Recognition of a Pseudomonas DUF7661 protein by a nanobody

Target, a DUF7661 domain-containing protein from Pseudomonas: MMIYDVFGKLLGVRKAGEHWQVFRVDTGEGKHSRMHEVVIPDFVTEGEIAAWLDDIYHESARGPHREVKRLQ

Starting nanobody, numbered sequentially along its chain: QVQLQESGGGLVQPGSSLRLSCAASGFSFEYRYMHWVRQAPGKGPEWVSSIGAKGRFINYATSVKGRFSISRDNPSKTLYLQMNSLRPEDSAVYYCARDKGHSGSTDLEYLEYRGQGTQVTVSS

The predicted pose of the binder on its target:
């Protein structure tokens, strides 16, 4: 599962078949929960996911969290 | 209060072009994915196109791809739909819609459209 730092929050992304699945990742415990409300379009490539997450969460940009970064 | 006001519709012949506009106010337009939705008489609403907050990640319904072009101007808080090579089956009321925070979804449950819409009628 890919992990992204989205303006200070950790989101997980994996491909399930032809579709992307997004998860909230808890810091401290490494647990994750499905975020059904966040739908990454199928045409978005793995390399574009960070830019896509930046676009939808950019309102949350602050201080040292100025961009979305892939962590793994 | 969120307001969306569509304009630019009309009665045209097949093969014609129209440019729709949507004036937005009451929210941070520049941070929201925006969409076009249409509804023909006797049919349910149909998603048409979407565009990301920074003008990236543009997507189209198969029925309009190659003929329609979505764009936005964030300084003027305006969304556009350029419709070329219009067909009778494009006849509908067109609405602009704000994404509820689930960007890129084609599912109408995740879209909010509150304007009166603009009528497009394509007829010989």
């Amino acid at each position: 599962m890919m992990i992204y730092d989205v303006f200070g929050k950790l989101l997980g992304v994996r491909k399930a078949g032809e579709h992307w699945q997004v998860f909230r990742v808890d810091t401290g415990e490494g647990k994750h929960s499905r975020m059904h409300e966040v739908v990454i379009p199928d045409f978005v490539t793995e390399g574009e996911i960070a830019a896509w997450l930046d676009d939808i969460y950019h309102e949350s940009a602050r201080g040292p969290h100025r961009e979305v970064k892939r962590l793994q | 209060q969120v307001q969306l006001q569509e304009s630019g519709g009309g009665l045209v012949q097949p093969g014609s072009s129209l440019r729709l506009s949507c004036a937005a106010s009451g929210f941070s337009f520049e941070y929201r994915y925006m969409h076009w939705v249409r509804q023909a008489p006797g049919k349910g609403p149909e998603w048409v196109s979407s565009i990301g907050a920074k003008g990236r990640f543009i997507n189209y319904a198969t029925s309009v791809k190659g003929r329609f072009s979505i764009s936005r101007d964030n300084p003027s808080k305006t969304l556009y739909l350029q419709m070329n090579s219009l067909r009778p089956e494009d006849s509908a009321v067109y609405y602009c819609a704000r994404d509820k925070g689930h960007s890129g979804s084609t599912d109408l449950e995740y879209l909010e459209y509150r304007g009166q819409g603009t009528q497009v009628t394509v007829s010989s």

Every structure and outcome described here is computed, and none is an experimental measurement.

1. With A53->P and K54->R in CDR2, the binder is predicted to hold the target more firmly. The starting design cannot be placed reliably, whereas this variant settles against a target helix. Binder P53 rests on target I56, while binder R54 forms salt bridges with target D54 and D55, lies against D55 and H58, and hydrogen-bonds to H58. Proline plausibly suits the nonpolar spot and arginine the acidic one, but their contributions cannot be separated here. The variant becomes the reference, the best design so far, on which new mutations are made.

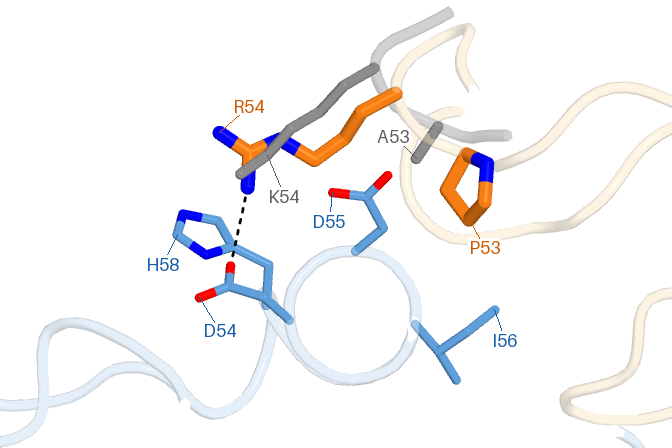
Binder A53->P and K54->R beside target D54, D55, I56 and H58, with old side chains gray, new ones orange and target residues blue. These views use one predicted model apiece and draw its polar contacts as dashes; the text goes by what most predictions agree on, which may be fewer bonds.

2. In terms of predicted binding, H102->R in CDR3 is an improvement over the reference. Histidine touches target I56 and makes a backbone-to-backbone hydrogen bond with target V39. Arginine keeps these and reaches further across the target, lying against V38 and Y57, hydrogen-bonding to the I56 backbone and pairing with E59. Its long, positively tipped chain appears to suit a nonpolar patch with an acidic edge. The mutation is carried forward.

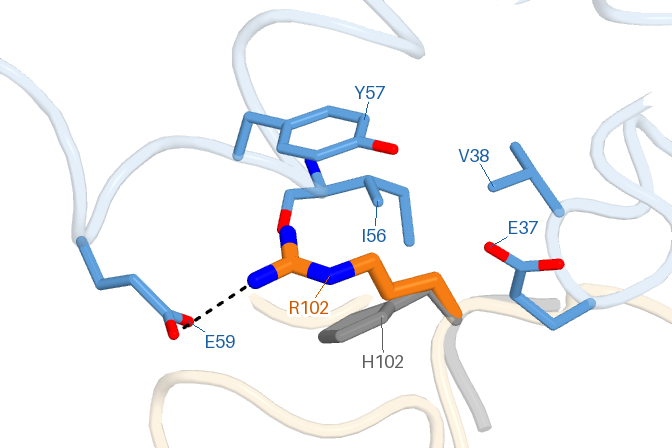
Binder H102->R among target V38, I56, Y57 and E59.

3. Against the reference, Y31->V, R56->V and R102->T are predicted to leave a far poorer binder. No reliable complex emerges. In the reference, binder Y31 leans on target E59, and binder R56 and R102 pair with target D55 and E59, respectively. Short, neutral replacements probably lack the reach and charge for this acidic surface, although no single mutation can be blamed.

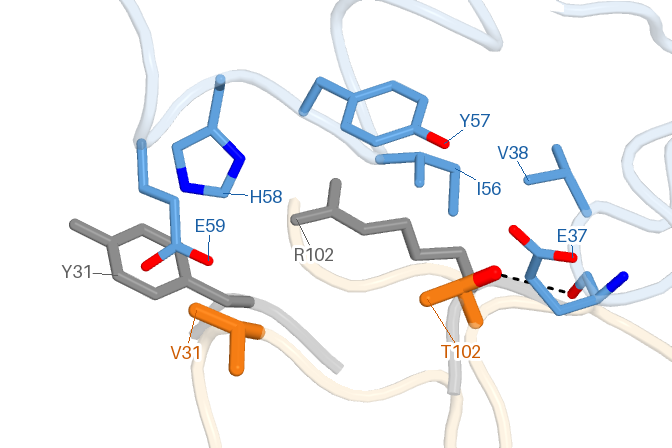
Binder R102->T and Y31->V near target V38, I56, Y57 and E59.

4. Where P53->Y, R56->F and R102->W are made, computed affinity falls steeply, and the binder has no dependable position on the target. Bulky aromatic rings replace the compact proline on target I56 and the arginines paired with target D55 and E59. Crowding and lost charge are both plausible causes.

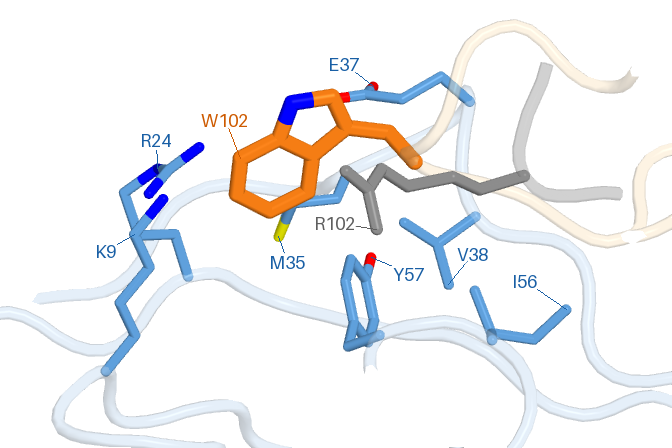
Binder R102->W with target E37, V38, I56 and Y57.

5. Swapping in R56->Y and S103->M is expected to make the nanobody a much weaker binder. In the reference, binder R56 forms a salt bridge with target D55, and the small binder S103 sits against target V39. Tyrosine cannot supply that charge, and methionine may be too large for its site, but there is no trustworthy complex in which to check either idea.

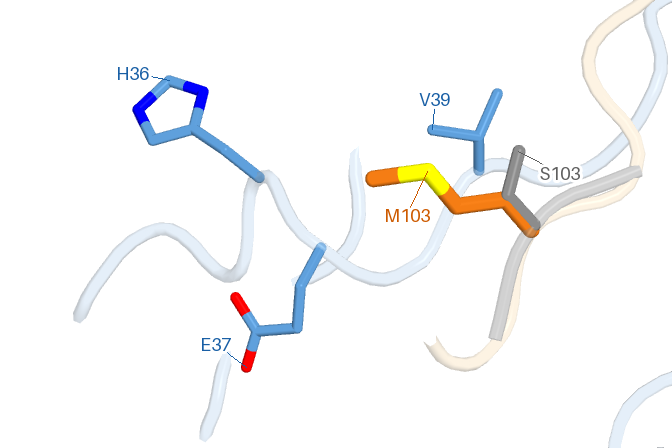
Binder S103->M beside target H36, E37 and V39.

6. The S28->T variant's predicted affinity for the target is essentially maintained. Neither serine nor threonine at this CDR1 position makes a lasting contact with the target, which probably explains why an extra methyl group matters so little. The reference keeps S28.

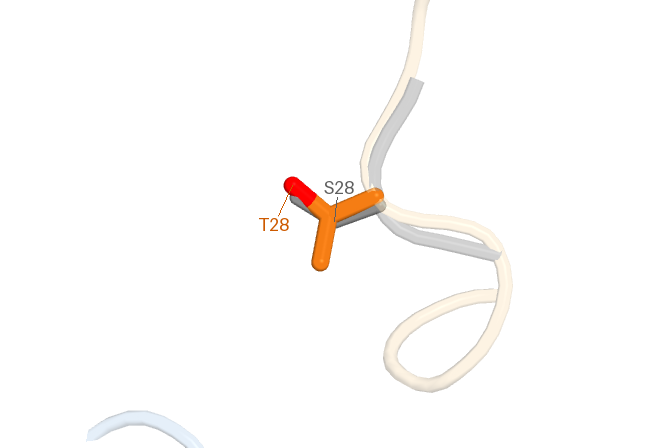
Binder S28->T, with no target residue near enough to be drawn.

7. With Y31->Q, F57->G and Y110->L, the binder is modelled as holding the target far less firmly, and its placement becomes uncertain. Binder F57 normally covers a broad, largely nonpolar patch formed by target F43, V44, E48, A51 and W52, which glycine has no side chain to fill. That loss is a likely contributor, but the tyrosines resting on target E59 and V39 disappear at the same time.

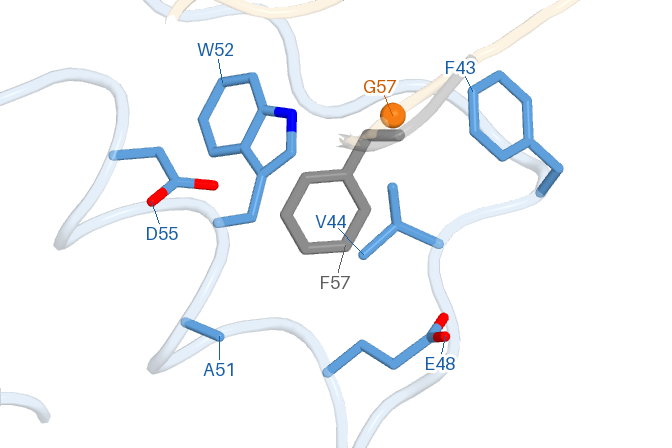
Binder F57->G at target F43, V44, E48, A51 and W52.

8. For predicted binding, R102->F is a step backward from the reference. Phenylalanine still meets target I56 and Y57, but gives up the V38 contact, the E59 salt bridge and the hydrogen bonds to the V39 and I56 backbones. Elsewhere, binder Y33 loses target W52 and binder S103 loses target V39. Nonpolar bulk alone seems insufficient here, and a rigid ring may shift the neighbouring contacts.

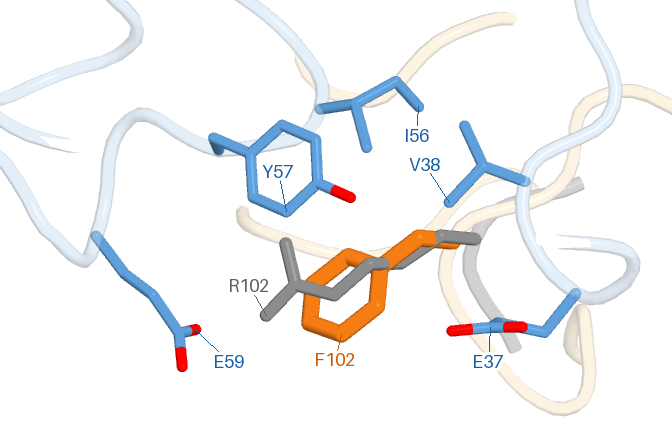
Binder R102->F among target V38, I56, Y57 and E59.

9. Compared with the reference, Y33->L in CDR1 is predicted to give a poorer binder. Tyrosine lies against target W52 and I56 and hydrogen-bonds to W52, whereas leucine only grazes I56. Binder P53 also parts from target I56, and binder Y110 from target V39. The shorter side chain, which has no hydroxyl, apparently cannot span the gap to the tryptophan.

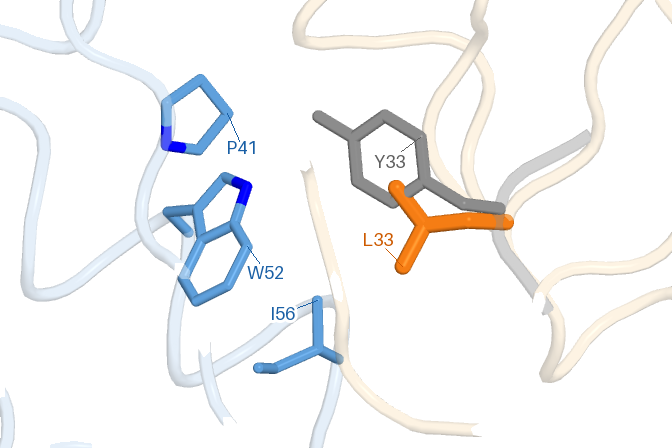
Binder Y33->L near target P41, W52 and I56.

10. Where I58->K and S105->G are made, modelled affinity slips. Binder position 58 only brushes target F43 with either side chain. In CDR3, glycine loses serine's contact with target V39, and both the backbone bond from binder R102 and the contact from binder Y110 to that valine go too. Binder R56 gains contacts with target A51 and D55, evidently without compensating. A loosened CDR3 is a reasonable explanation, though the glycine is not tested alone.

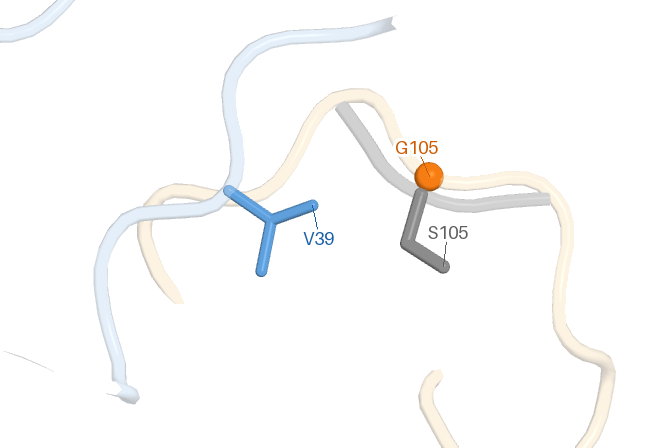
Binder S105->G beside target V39.

11. Swapping in S28->T and R54->K is expected to leave an about equally good binder. Position 28 still has no persistent target contact. Lysine reproduces arginine's salt bridges with target D54 and D55 and its packing against D55 and H58, so either long cation seems to serve. Because this undoes K54->R at no evident cost, it points to A53->P as the main source of the gain in variant 1. The reference is unchanged.

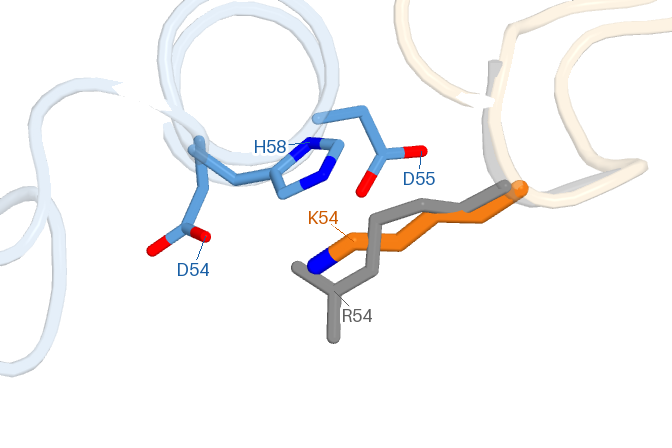
Binder R54->K facing target D54, D55 and H58.

12. For the variant carrying P53->Q, S103->D and G104->E, predicted affinity decreases sharply, and no credible bound arrangement is found. In the reference, binder P53 meets target I56, while binder S103 touches target V39 and binder G104 bonds to it backbone to backbone. New acidic side chains could be repelled by nearby target E37 or disturb this close pairing, and losing the proline may add to the damage.

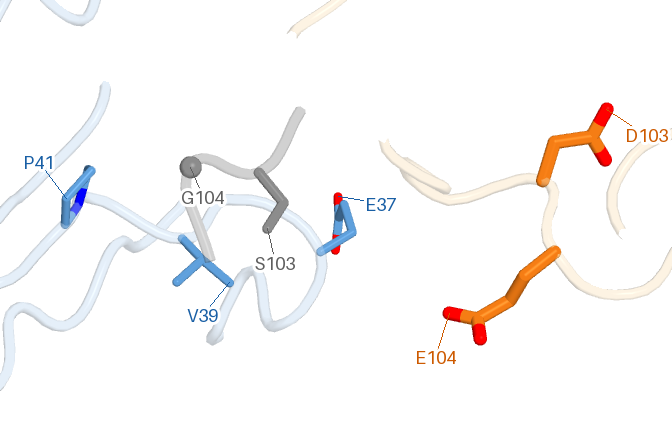
Binder S103->D and G104->E, overlaid on the reference pose, near target E37, V39 and P41.

13. With R102->K, the binder is predicted to hold the target about as firmly as the reference does. Lysine retains the packing against target V38, I56 and Y57 and the backbone bond with V39, but lacks the E59 salt bridge and the hydrogen bond to I56. Those polar contacts therefore look dispensable. What distinguishes arginine and lysine from histidine and phenylalanine may be a long, flexible, charged chain that fits along the patch. The reference keeps R102.

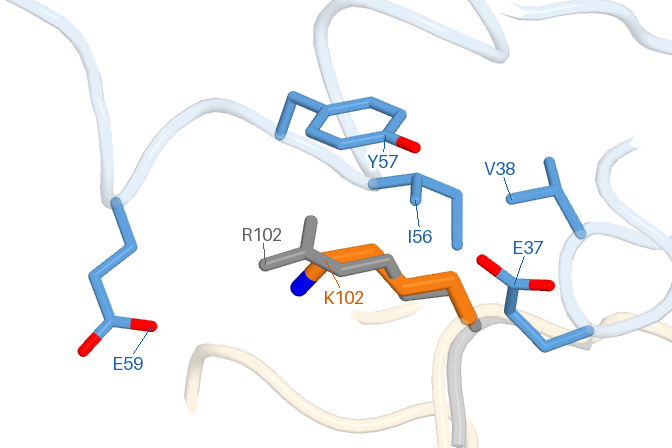
Binder R102->K alongside target V38, I56, Y57 and E59.

14. In terms of computed binding, the combination of R54->N, R56->T and S103->I is a large step backward, with no well-defined complex. It removes the CDR2 charges that pair with target D54 and D55 and puts a branched side chain where serine meets target V39. Either weaker electrostatic attraction or crowding could account for the result.

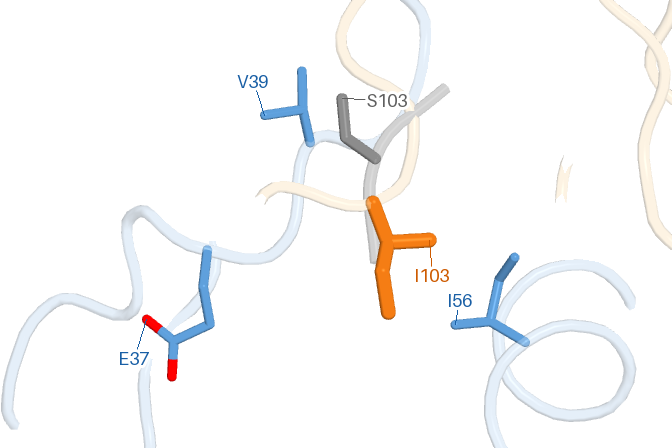
Binder S103->I near target E37, V39 and I56.

15. Against the reference, Y33->M is predicted to leave the nanobody a poorer binder. Methionine preserves the contact with target I56 but neither touches nor hydrogen-bonds to target W52. Together with the leucine variant, this suggests that engaging the tryptophan is an important part of what tyrosine provides.

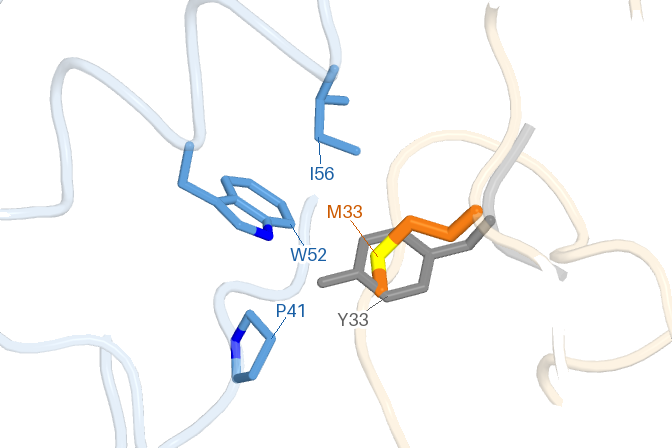
Binder Y33->M with target P41, W52 and I56.

16. Where Y33->H, I58->P and R102->K are made, predicted affinity drops. Binder H33 touches target W52 but loses the hydrogen bond and the I56 contact, while binder P58, like isoleucine, only skims target F43. Binder K102 meets target I56 and Y57 and this time pairs with E59, yet lacks the V38 contact and V39 backbone bond. Binder S105 and Y110 also leave target V39. Since lysine alone is tolerated, the other mutations or their combination with it are the likelier cause.

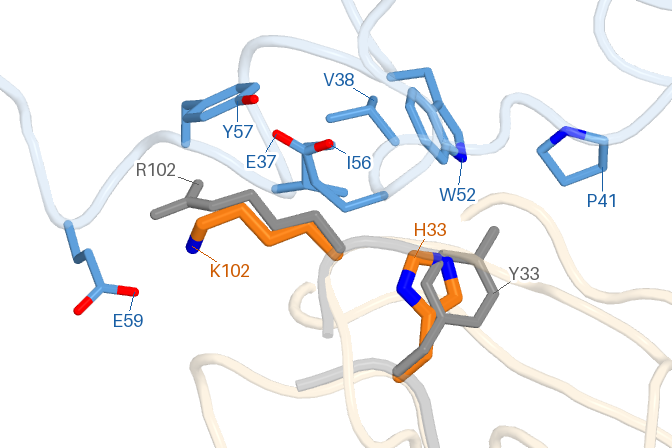
Binder Y33->H and R102->K among target V38, W52, I56, Y57 and E59.

17. Swapping in P53->M, F57->I and N59->D is expected to produce a far weaker binder, one that cannot be docked with confidence. These CDR2 positions normally meet target I56, the patch around target W52, and target F43, respectively. Isoleucine may cover that patch less well than a flat ring, and aspartate brings negative charge toward an acidic target, but the individual effects remain unresolved.

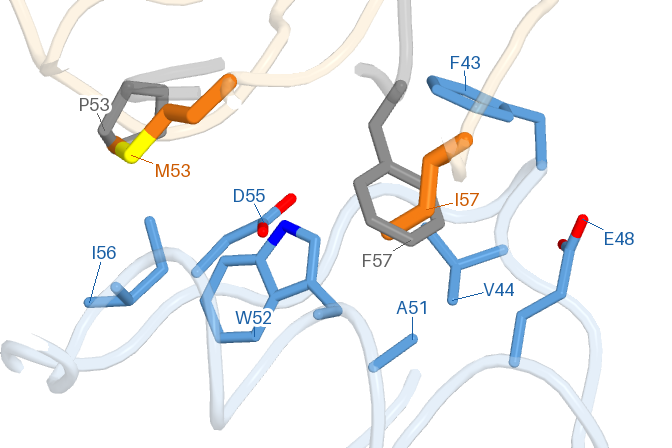
Binder P53->M and F57->I against target F43, V44, W52 and I56.

18. The computed affinity of the variant with Y31->G, P53->F and F57->V decreases greatly, and its binding geometry is undetermined. The aromatic rings that meet target E59 and the patch around target F43 and W52 are removed, while a large one replaces proline at target I56. Side-chain size is probably mismatched at more than one site, though the mutations cannot be judged separately.

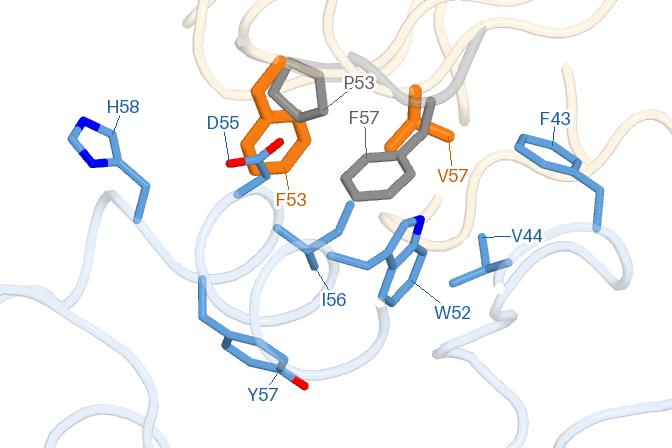
Binder P53->F and F57->V, superimposed on the reference pose, near target F43, V44, W52 and I56.

19. With G52->S, D99->N and E112->D, the binder is predicted to hold the target more firmly. In CDR2, serine hydrogen-bonds to target D55, where glycine makes no lasting contact. Binder R54 and R56 exchange their salt bridges with that aspartate for hydrogen bonds from their backbones, suggesting that the loop now cradles it. Positions 99 and 112 in CDR3 have no stable target contact before or after. Serine offers the most direct explanation, but indirect effects, including the removal of a negative charge at 99, cannot be excluded. All three mutations are kept.

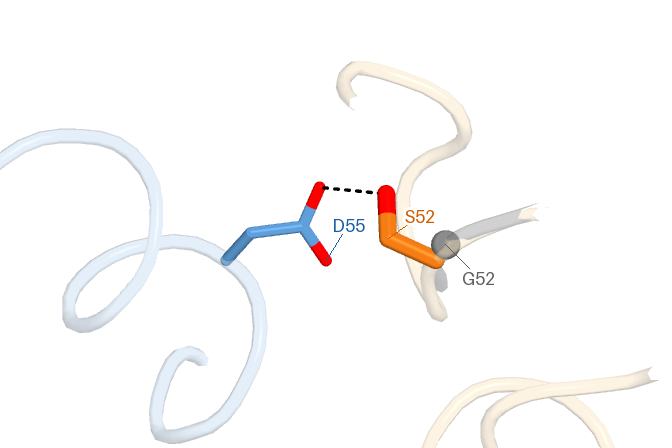
Binder G52->S beside target D55.

Variant 19 is the best design overall, carrying G52->S, A53->P, K54->R, D99->N, H102->R and E112->D. It is predicted to bind far better than the starting nanobody, with moderate confidence in the modelled interface.

Final sequence: QVQLQESGGGLVQPGSSLRLSCAASGFSFEYRYMHWVRQAPGKGPEWVSSISPRGRFINYATSVKGRFSISRDNPSKTLYLQMNSLRPEDSAVYYCARNKGRSGSTDLEYLDYRGQGTQVTVSS

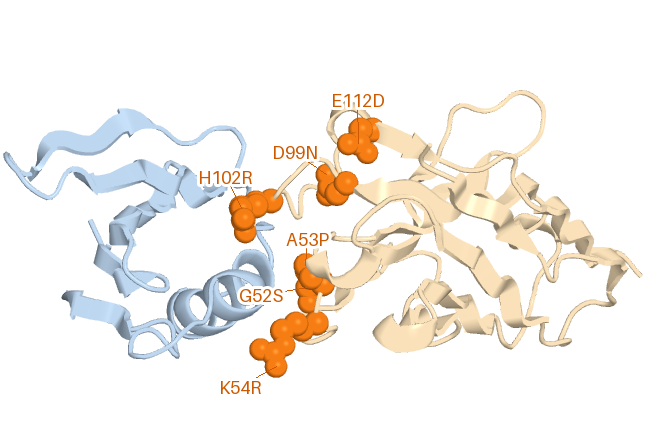
The whole final complex, with the target pale blue, the binder pale orange and side chains that differ from the start as orange spheres.

The predictions favor a binder that covers this target's nonpolar patches and offers hydrogen-bond donors and positive charge to the acids beside them. In CDR2, that means a compact proline at 53 against target I56 and serine at 52 directed at target D55, with arginine or lysine at 54. Arginine at 56 and phenylalanine at 57, the latter covering the patch around target F43 and W52, also appear worth keeping, though the evidence comes only from combined mutations. In CDR1, position 33 favors tyrosine, which both contacts and hydrogen-bonds to target W52. In CDR3, position 102 favors arginine or lysine lying along target V38, I56 and Y57, followed by small residues at 103 to 105 that stay close to target V39. Binder Y31, N59 and Y110 complete the interface.

The predictions disfavor aliphatic replacements at binder position 33 and phenylalanine at 102. With less certainty about individual causes, they also argue against enlarging 53 or 103, shrinking 57, removing the serine at 105, stripping positive charge from CDR2, or placing acidic side chains beside target V39.